The starting design is a 65-residue helical minibinder that rests its first and third helices against strands and loops of a bacterial VOC domain-containing protein. Every structure here is computed, and every binding outcome is inferred from those models rather than measured.

Target sequence: MITGLAHTGICVPDCAAAVAFYREVLGLQVLSPPFVMAGNAIRDDMGGLVSDPTMKAAIVGLPGDGDRVLEVIEYLNIEGSGHRAAAALSDHGLTHVALICDDLDSTRADLESKGVRFLVDGIAEVARVRTTWFADPWGVVFILVEKSRPERPYFAQWD

Starting binder sequence: SLTPQEKRGVQMAADIVLGLLKEHGIDMTEEELEGFDLSDYPDLPDNIKVAVAHNYKTFKDILNQ

Computed backbone of the complex, before any changes:
Amino acid sequence: MITGLAHTGICVPDCAAAVAFYREVLGLQVLSPPFVMAGNAIRDDMGGLVSDPTMKAAIVGLPGDGDRVLEVIEYLNIEGSGHRAAAALSDHGLTHVALICDDLDSTRADLESKGVRFLVDGIAEVARVRTTWFADPWGVVFILVEKSRPERPYFAQWD
Amino acid sequence: SLTPQEKRGVQMAADIVLGLLKEHGIDMTEEELEGFDLSDYPDLPDNIKVAVAHNYKTFKDILNQ
């Protein structure tokens, strides 16, 4: 039985640089420092998906948010292709990661001051949530969400 | 002293290094990692050397801070 959603993997060309961005710009915490995974366990796990993987991986997120974290992955023995910064949200597949914030106006202003590229001019109000969109340096699309009822889950804001 | 997160990190680093070495016939205890020298094992595959070197450095860096 599936019991939850957990981590999201983000593939990057430089794990240390991405971890620094997520920590210093987005304010996430390093929950696991980078480790390099290789050998039989990794080949048994994913060798059918990636040939002879050797990967540097770190975990960033917020303490107390359970398994909902970002895994930041760099393949050391495989040259990856560039990011998909120009991919449309209507393209089939995974499109974005959502982040909850307590004050969207001040959070957006802070991220802008740190050079973050926002994909929309301002903040939209949709039902009981406020939103805005940005991309990270590797082309991962994020939506920032301010809930009008912080104690309720995202799907139950209007009850 | 180490934070709970640093204790977990040093243990994970040690477990990864010991596991990789064991896959290649090198049985080592966690205590023996203090004297570990990767140059003693020149026949390890290149990607295993990279993984061992990185994780051992993490192990030492956490312990020596």

On the binder's helix 1, M12, A13 and I16 gather around target F35, with I16 also reaching target M37. Toward either end of that helix, Q5 hydrogen-bonds to the backbone of target V30 and L31, and E23 to that of target N40. On helix 3, A51 lies against target V36, N47 hydrogen-bonds to target T54, and H54 and N55 bond to the target backbone at P34 and V36, respectively. This design is the first running best. Below, residues belong to the binder unless marked as the target's.

The first variant is Q5→M + I16→W + H54→I + N55→M, replacing three backbone-bonding residues and the isoleucine beside target F35 and M37. Predicted binding is sharply reduced, and no reliable bound arrangement emerges. Methionine and isoleucine cannot reproduce those hydrogen bonds, and tryptophan may be too bulky, but the effects cannot be separated.

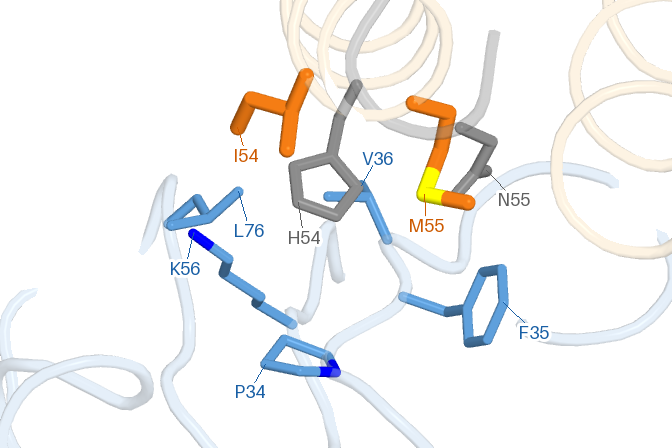
H54→I and N55→M near target P34, F35, V36 and K56, with old side chains gray, new ones orange and target residues blue. The close-ups each come from a single predicted structure, whose polar contacts are dashed; the text counts only contacts that most of the models share.

E23→Q + T58→I changes the glutamate against target G39 and N40 and a helix 3 threonine that grazes target P34 and F35. Predicted binding is reduced. Q23 keeps the backbone bond and I58 meets target F35, but contact with target G39 goes, as does packing elsewhere against target M37, T54 and K56. The glutamate's charge may matter as well as its hydrogen bond.

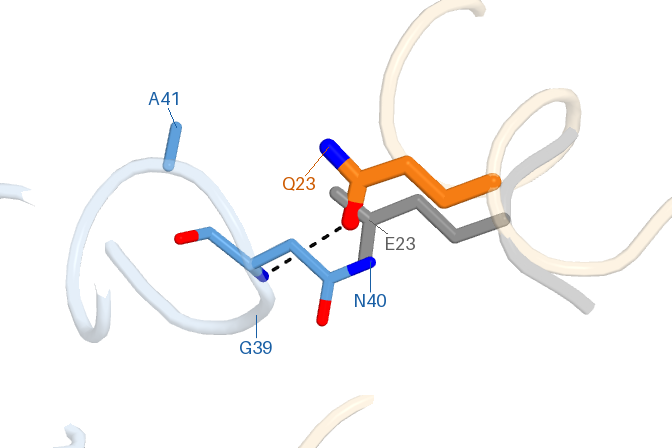
E23→Q beside target G39, N40 and A41.

A13→G + V52→I removes a methyl group touching target F35 and enlarges a helix 3 residue with no lasting target contact. Predicted binding is improved, making this the running best. G13 only brushes target F35 and I52 remains off the interface, but N55 settles against target F35 and V36, and E23 forms a salt bridge with target R43. Q5's bond to target L31 and H54's contact with target K56 disappear. Glycine usually destabilizes a helix, yet here it may make room for the target's ring; I52 could also adjust the binder's own packing.

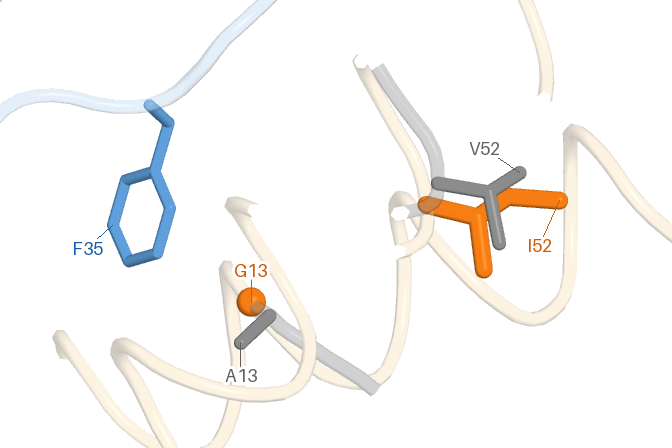
A13→G and V52→I, shown with target F35.

Next comes G9→D + D27→K + E34→K + H54→E. G9 skims target P33 and F35, and H54 touches target P34, F35 and V36, while D27 in a loop and E34 in helix 2 have no steady target partner. The result is improved predicted binding, and all four substitutions carry forward. D9 rests on target P33, and Q5 regains its bond to target L31. E54 loses histidine's backbone bond but stays against target V36 and forms a salt bridge with target K56. That charge pairing is a plausible contributor, though it is not tested alone.

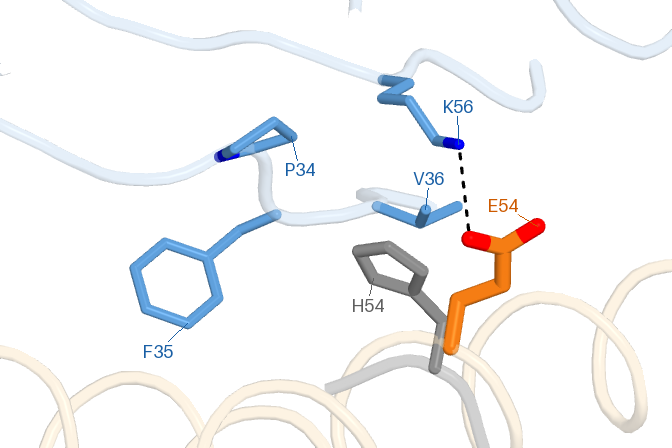
H54→E among target P34, F35, V36 and K56.

L20→F + N55→S alters a helix 1 leucine at the fringe of target A38 and G39, and the asparagine bonded to target V36. Predicted binding is greatly reduced, leaving the binder's placement uncertain. Serine may be too short to reach the backbone, and phenylalanine may crowd the target loop.

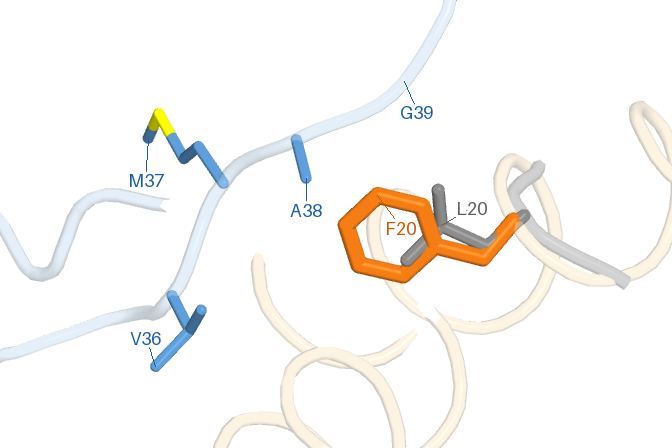
L20→F near target V36, M37, A38 and G39.

In Q5→F + G13→P, the outgoing glutamine bonds to target V30 and L31, and the glycine lies just by target F35. Predicted binding is much reduced, with no convincing complex. A phenylalanine side chain cannot make those bonds, and proline probably distorts helix 1 because it lacks a backbone amide hydrogen.

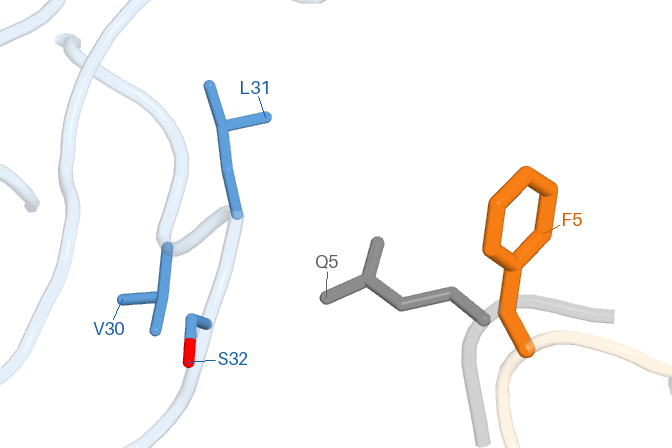
Q5→F alongside target V30, L31 and S32.

D9→F + E23→M + E54→N + N55→F replaces residues whose target partners include P33, N40, K56 and V36, respectively. This gives strongly reduced predicted binding and no dependable placement. Removing two backbone-bonding groups and a salt bridge together probably costs more than added nonpolar surface can repay.

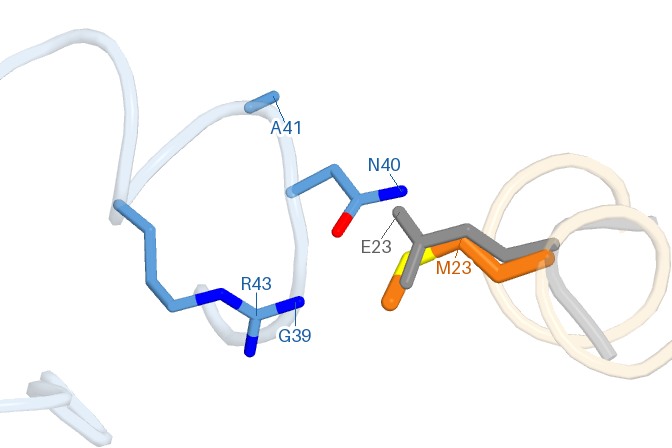
E23→M near target G39, N40 and R43, with the variant laid onto the earlier design's pose.

Q5→E + E23→M changes both ends of helix 1, where it bonds to target V30, L31 and N40. Predicted binding is severely reduced, and the models settle on no clear pose. Glutamate resembles glutamine in shape but, when charged, cannot donate a hydrogen bond, while methionine is a poor acceptor. Both ends may therefore lose their hold.

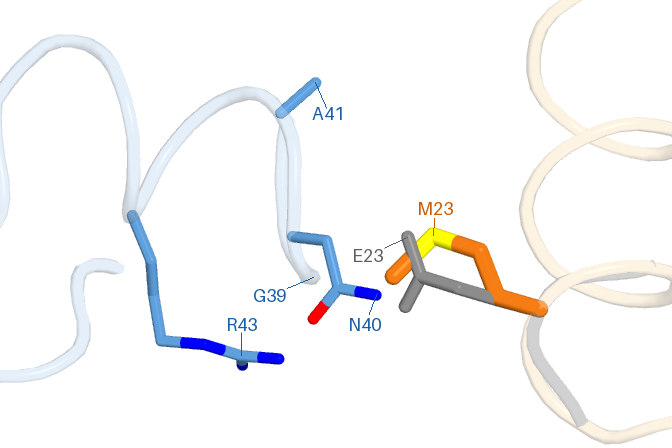
E23→M superimposed on the earlier design's pose, beside target G39, N40, A41 and R43.

L20→I + E54→W exchanges the leucine near target A38 and G39 and the glutamate paired with target K56. Predicted binding is reduced by a wide margin. I20 just reaches target A38, while W54 bonds to the backbone of target P34 and spreads over target F35, V36 and K56. These ample contacts do not explain the result. The lost salt bridge, tryptophan's bulk or a β-branched residue in helix 1 could each contribute.

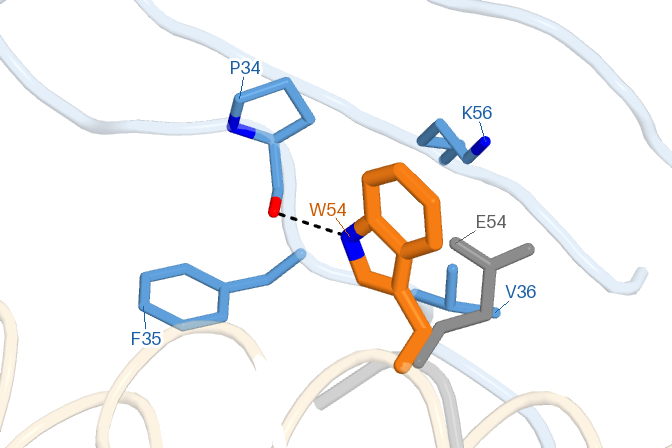
E54→W with target P34, F35, V36 and K56.

D9→F + G13→Y puts aromatic rings where aspartate meets target P33 and glycine borders target F35. Here predicted binding is reduced. F9 covers target L31, S32 and P33, and Y13 bonds to the backbone of target P34 and touches target F35. However, Q5 loses its backbone bonds and N47 its bond to target T54, suggesting that the rings nudge the binder away from its polar anchors.

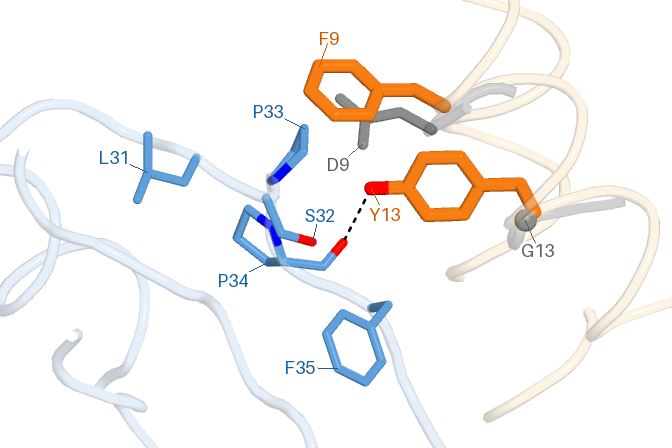
D9→F and G13→Y along target L31 through F35.

M12→H + E23→H substitutes the methionine on target F35 and the glutamate at target G39 and N40. Predicted binding is heavily reduced, and no trustworthy interface remains to inspect. Histidine probably matches neither methionine's flexible nonpolar surface nor glutamate's charge and reach.

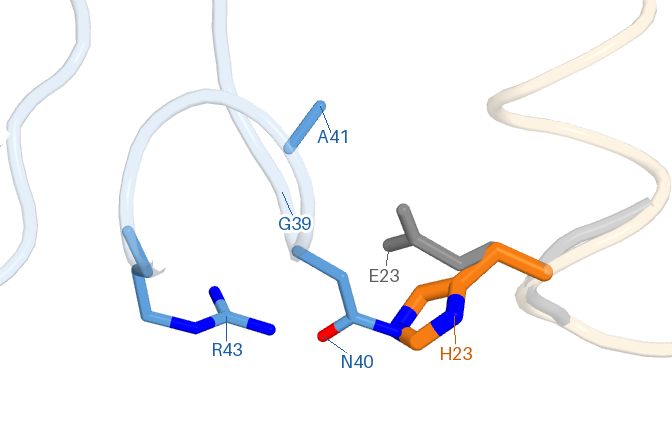
E23→H near target G39, N40 and R43, overlaid on the earlier design's pose.

H24→Y + E54→F changes a helix 1 residue without steady target contact and the glutamate at target V36 and K56. Predicted binding is essentially unchanged, so the running best stays. Y24 finds no partner, F54 lies across target P34, F35, V36 and K56, and N55 regains target F35. Aromatic packing may compensate for the salt bridge, so its loss alone is unlikely to explain the earlier tryptophan variant.

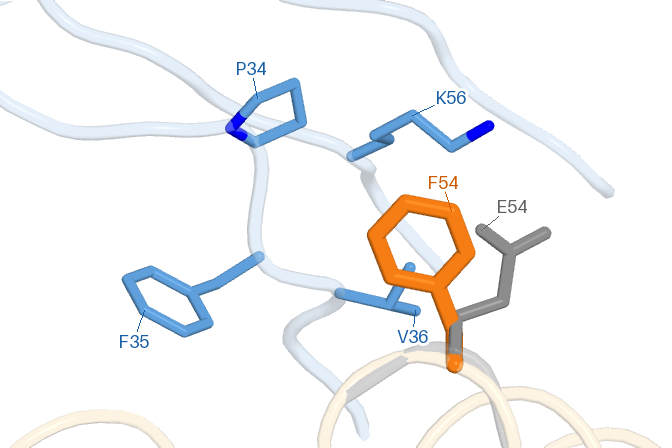
E54→F beside target P34, F35, V36 and K56.

D9→L + E23→L + A51→M + E54→I places hydrophobic side chains at positions touching target P33, N40, V36 and K56. The outcome is far reduced predicted binding, without a credible docked structure. Leucine and isoleucine cannot supply the glutamates' polar interactions, and methionine may not fit where alanine meets target V36.

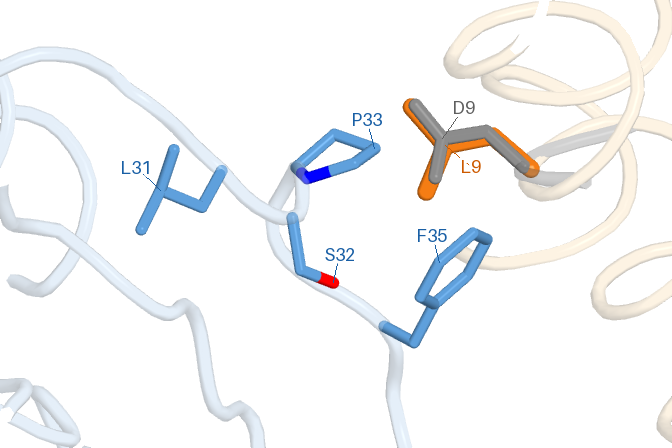
D9→L near target L31, S32, P33 and F35, with the variant placed on the earlier design's pose.

T58→I + K60→M alters helix 3, where T58 now rests on target P33 and F35 and K60 has no regular target contact. Predicted binding is improved, and this becomes the running best. I58 keeps the same partners, while M60 stays off the interface. A fully nonpolar side chain plausibly suits the proline and phenylalanine rings, though M60 may help indirectly. This also points toward E23→Q as the liability in the earlier pairing with T58→I.

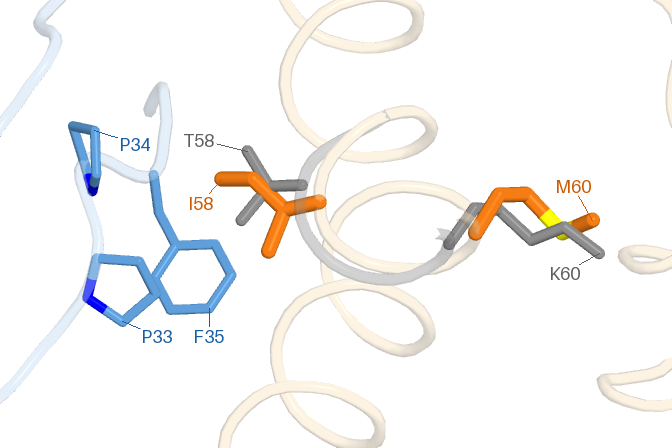
T58→I and K60→M, shown with target P33, P34 and F35.

D9→Q + N55→E lengthens the aspartate, now against target P33 and F35, and the asparagine bonded to target V36. Predicted binding is drastically reduced. Both new residues retain those contacts, but I16 leaves target M37, A51 moves from target V36 to target T54, and N47 rearranges around target D52 and T54. The longer side chains may keep their partners only by shifting the binder.

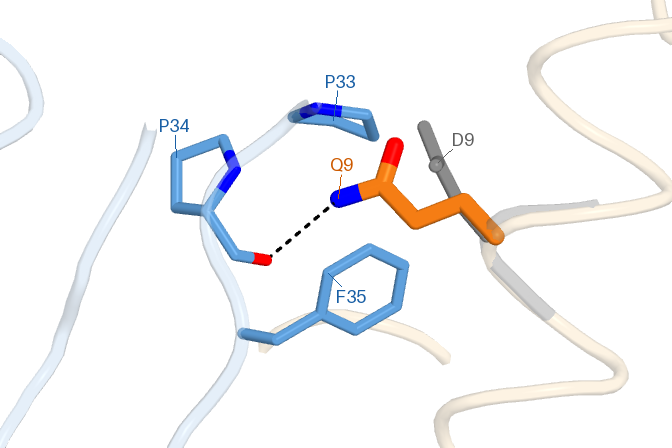
D9→Q near target P33, P34 and F35, with the old binder laid onto the new pose.

F59→W + L63→K changes two helix 3 residues, neither in sustained contact with the target. This leaves predicted binding about unchanged, and neither is kept. N47 gains some packing against target T54, but the new side chains remain away from the target, which probably explains the tolerance.

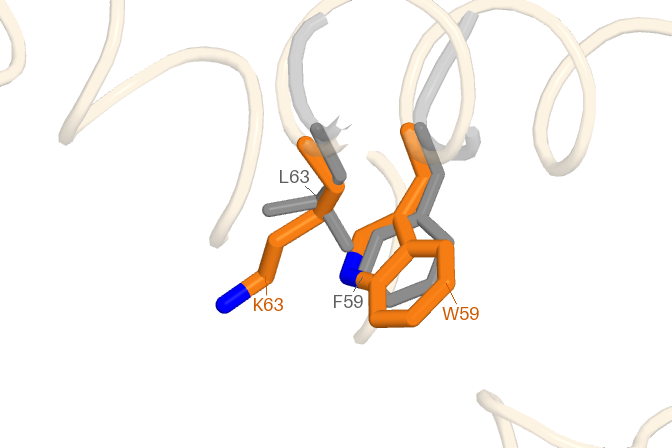
F59→W and L63→K, with no target residue close enough to draw.

M12→H + L20→A replaces the methionine against target F35 and the leucine skirting target A38 and G39. Predicted binding is reduced. H12 still touches target F35, but A20 no longer reaches the loop and N47 loses its bond to target T54. E23 pairs with target R43 and I48 meets target A38, without making up the difference. Poorer nonpolar packing along helix 1 is a likely cause.

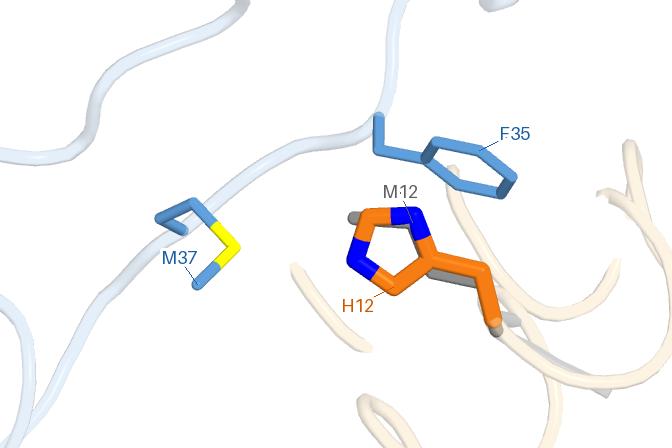
M12→H beside target F35 and M37.

The best design overall carries G9→D + A13→G + D27→K + E34→K + V52→I + H54→E + T58→I + K60→M. Its predicted binding is greatly improved over the start, and its interface is modelled with confidence.

Final binder sequence: SLTPQEKRDVQMGADIVLGLLKEHGIKMTEEELKGFDLSDYPDLPDNIKVAIAENYKIFMDILNQ

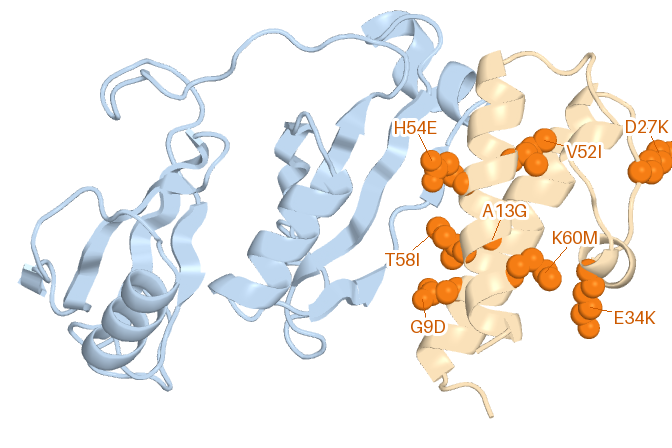
The whole final complex, with the target pale blue, the binder pale orange and side chains that differ from the start as orange spheres.

The predictions favor a nonpolar patch held in register by polar anchors. M12, I16 and I58 surround target F35, with D9 alongside, tiny G13 leaving room, and small A51 against target V36. The anchors are glutamine at 5, glutamate at 23 and asparagine at 55, bonded to the target backbone at V30, N40 and V36, plus N47 bonded to target T54. Position 54 suits a glutamate paired with target K56, though phenylalanine appears tolerated. Because substitutions always come in groups, these individual preferences remain inferences. The models argue against making the anchors hydrophobic or altering their length or charge, putting proline or a large ring at 13, and replacing M12 or L20. Extra contact appears unhelpful when it displaces the existing hydrogen bonds.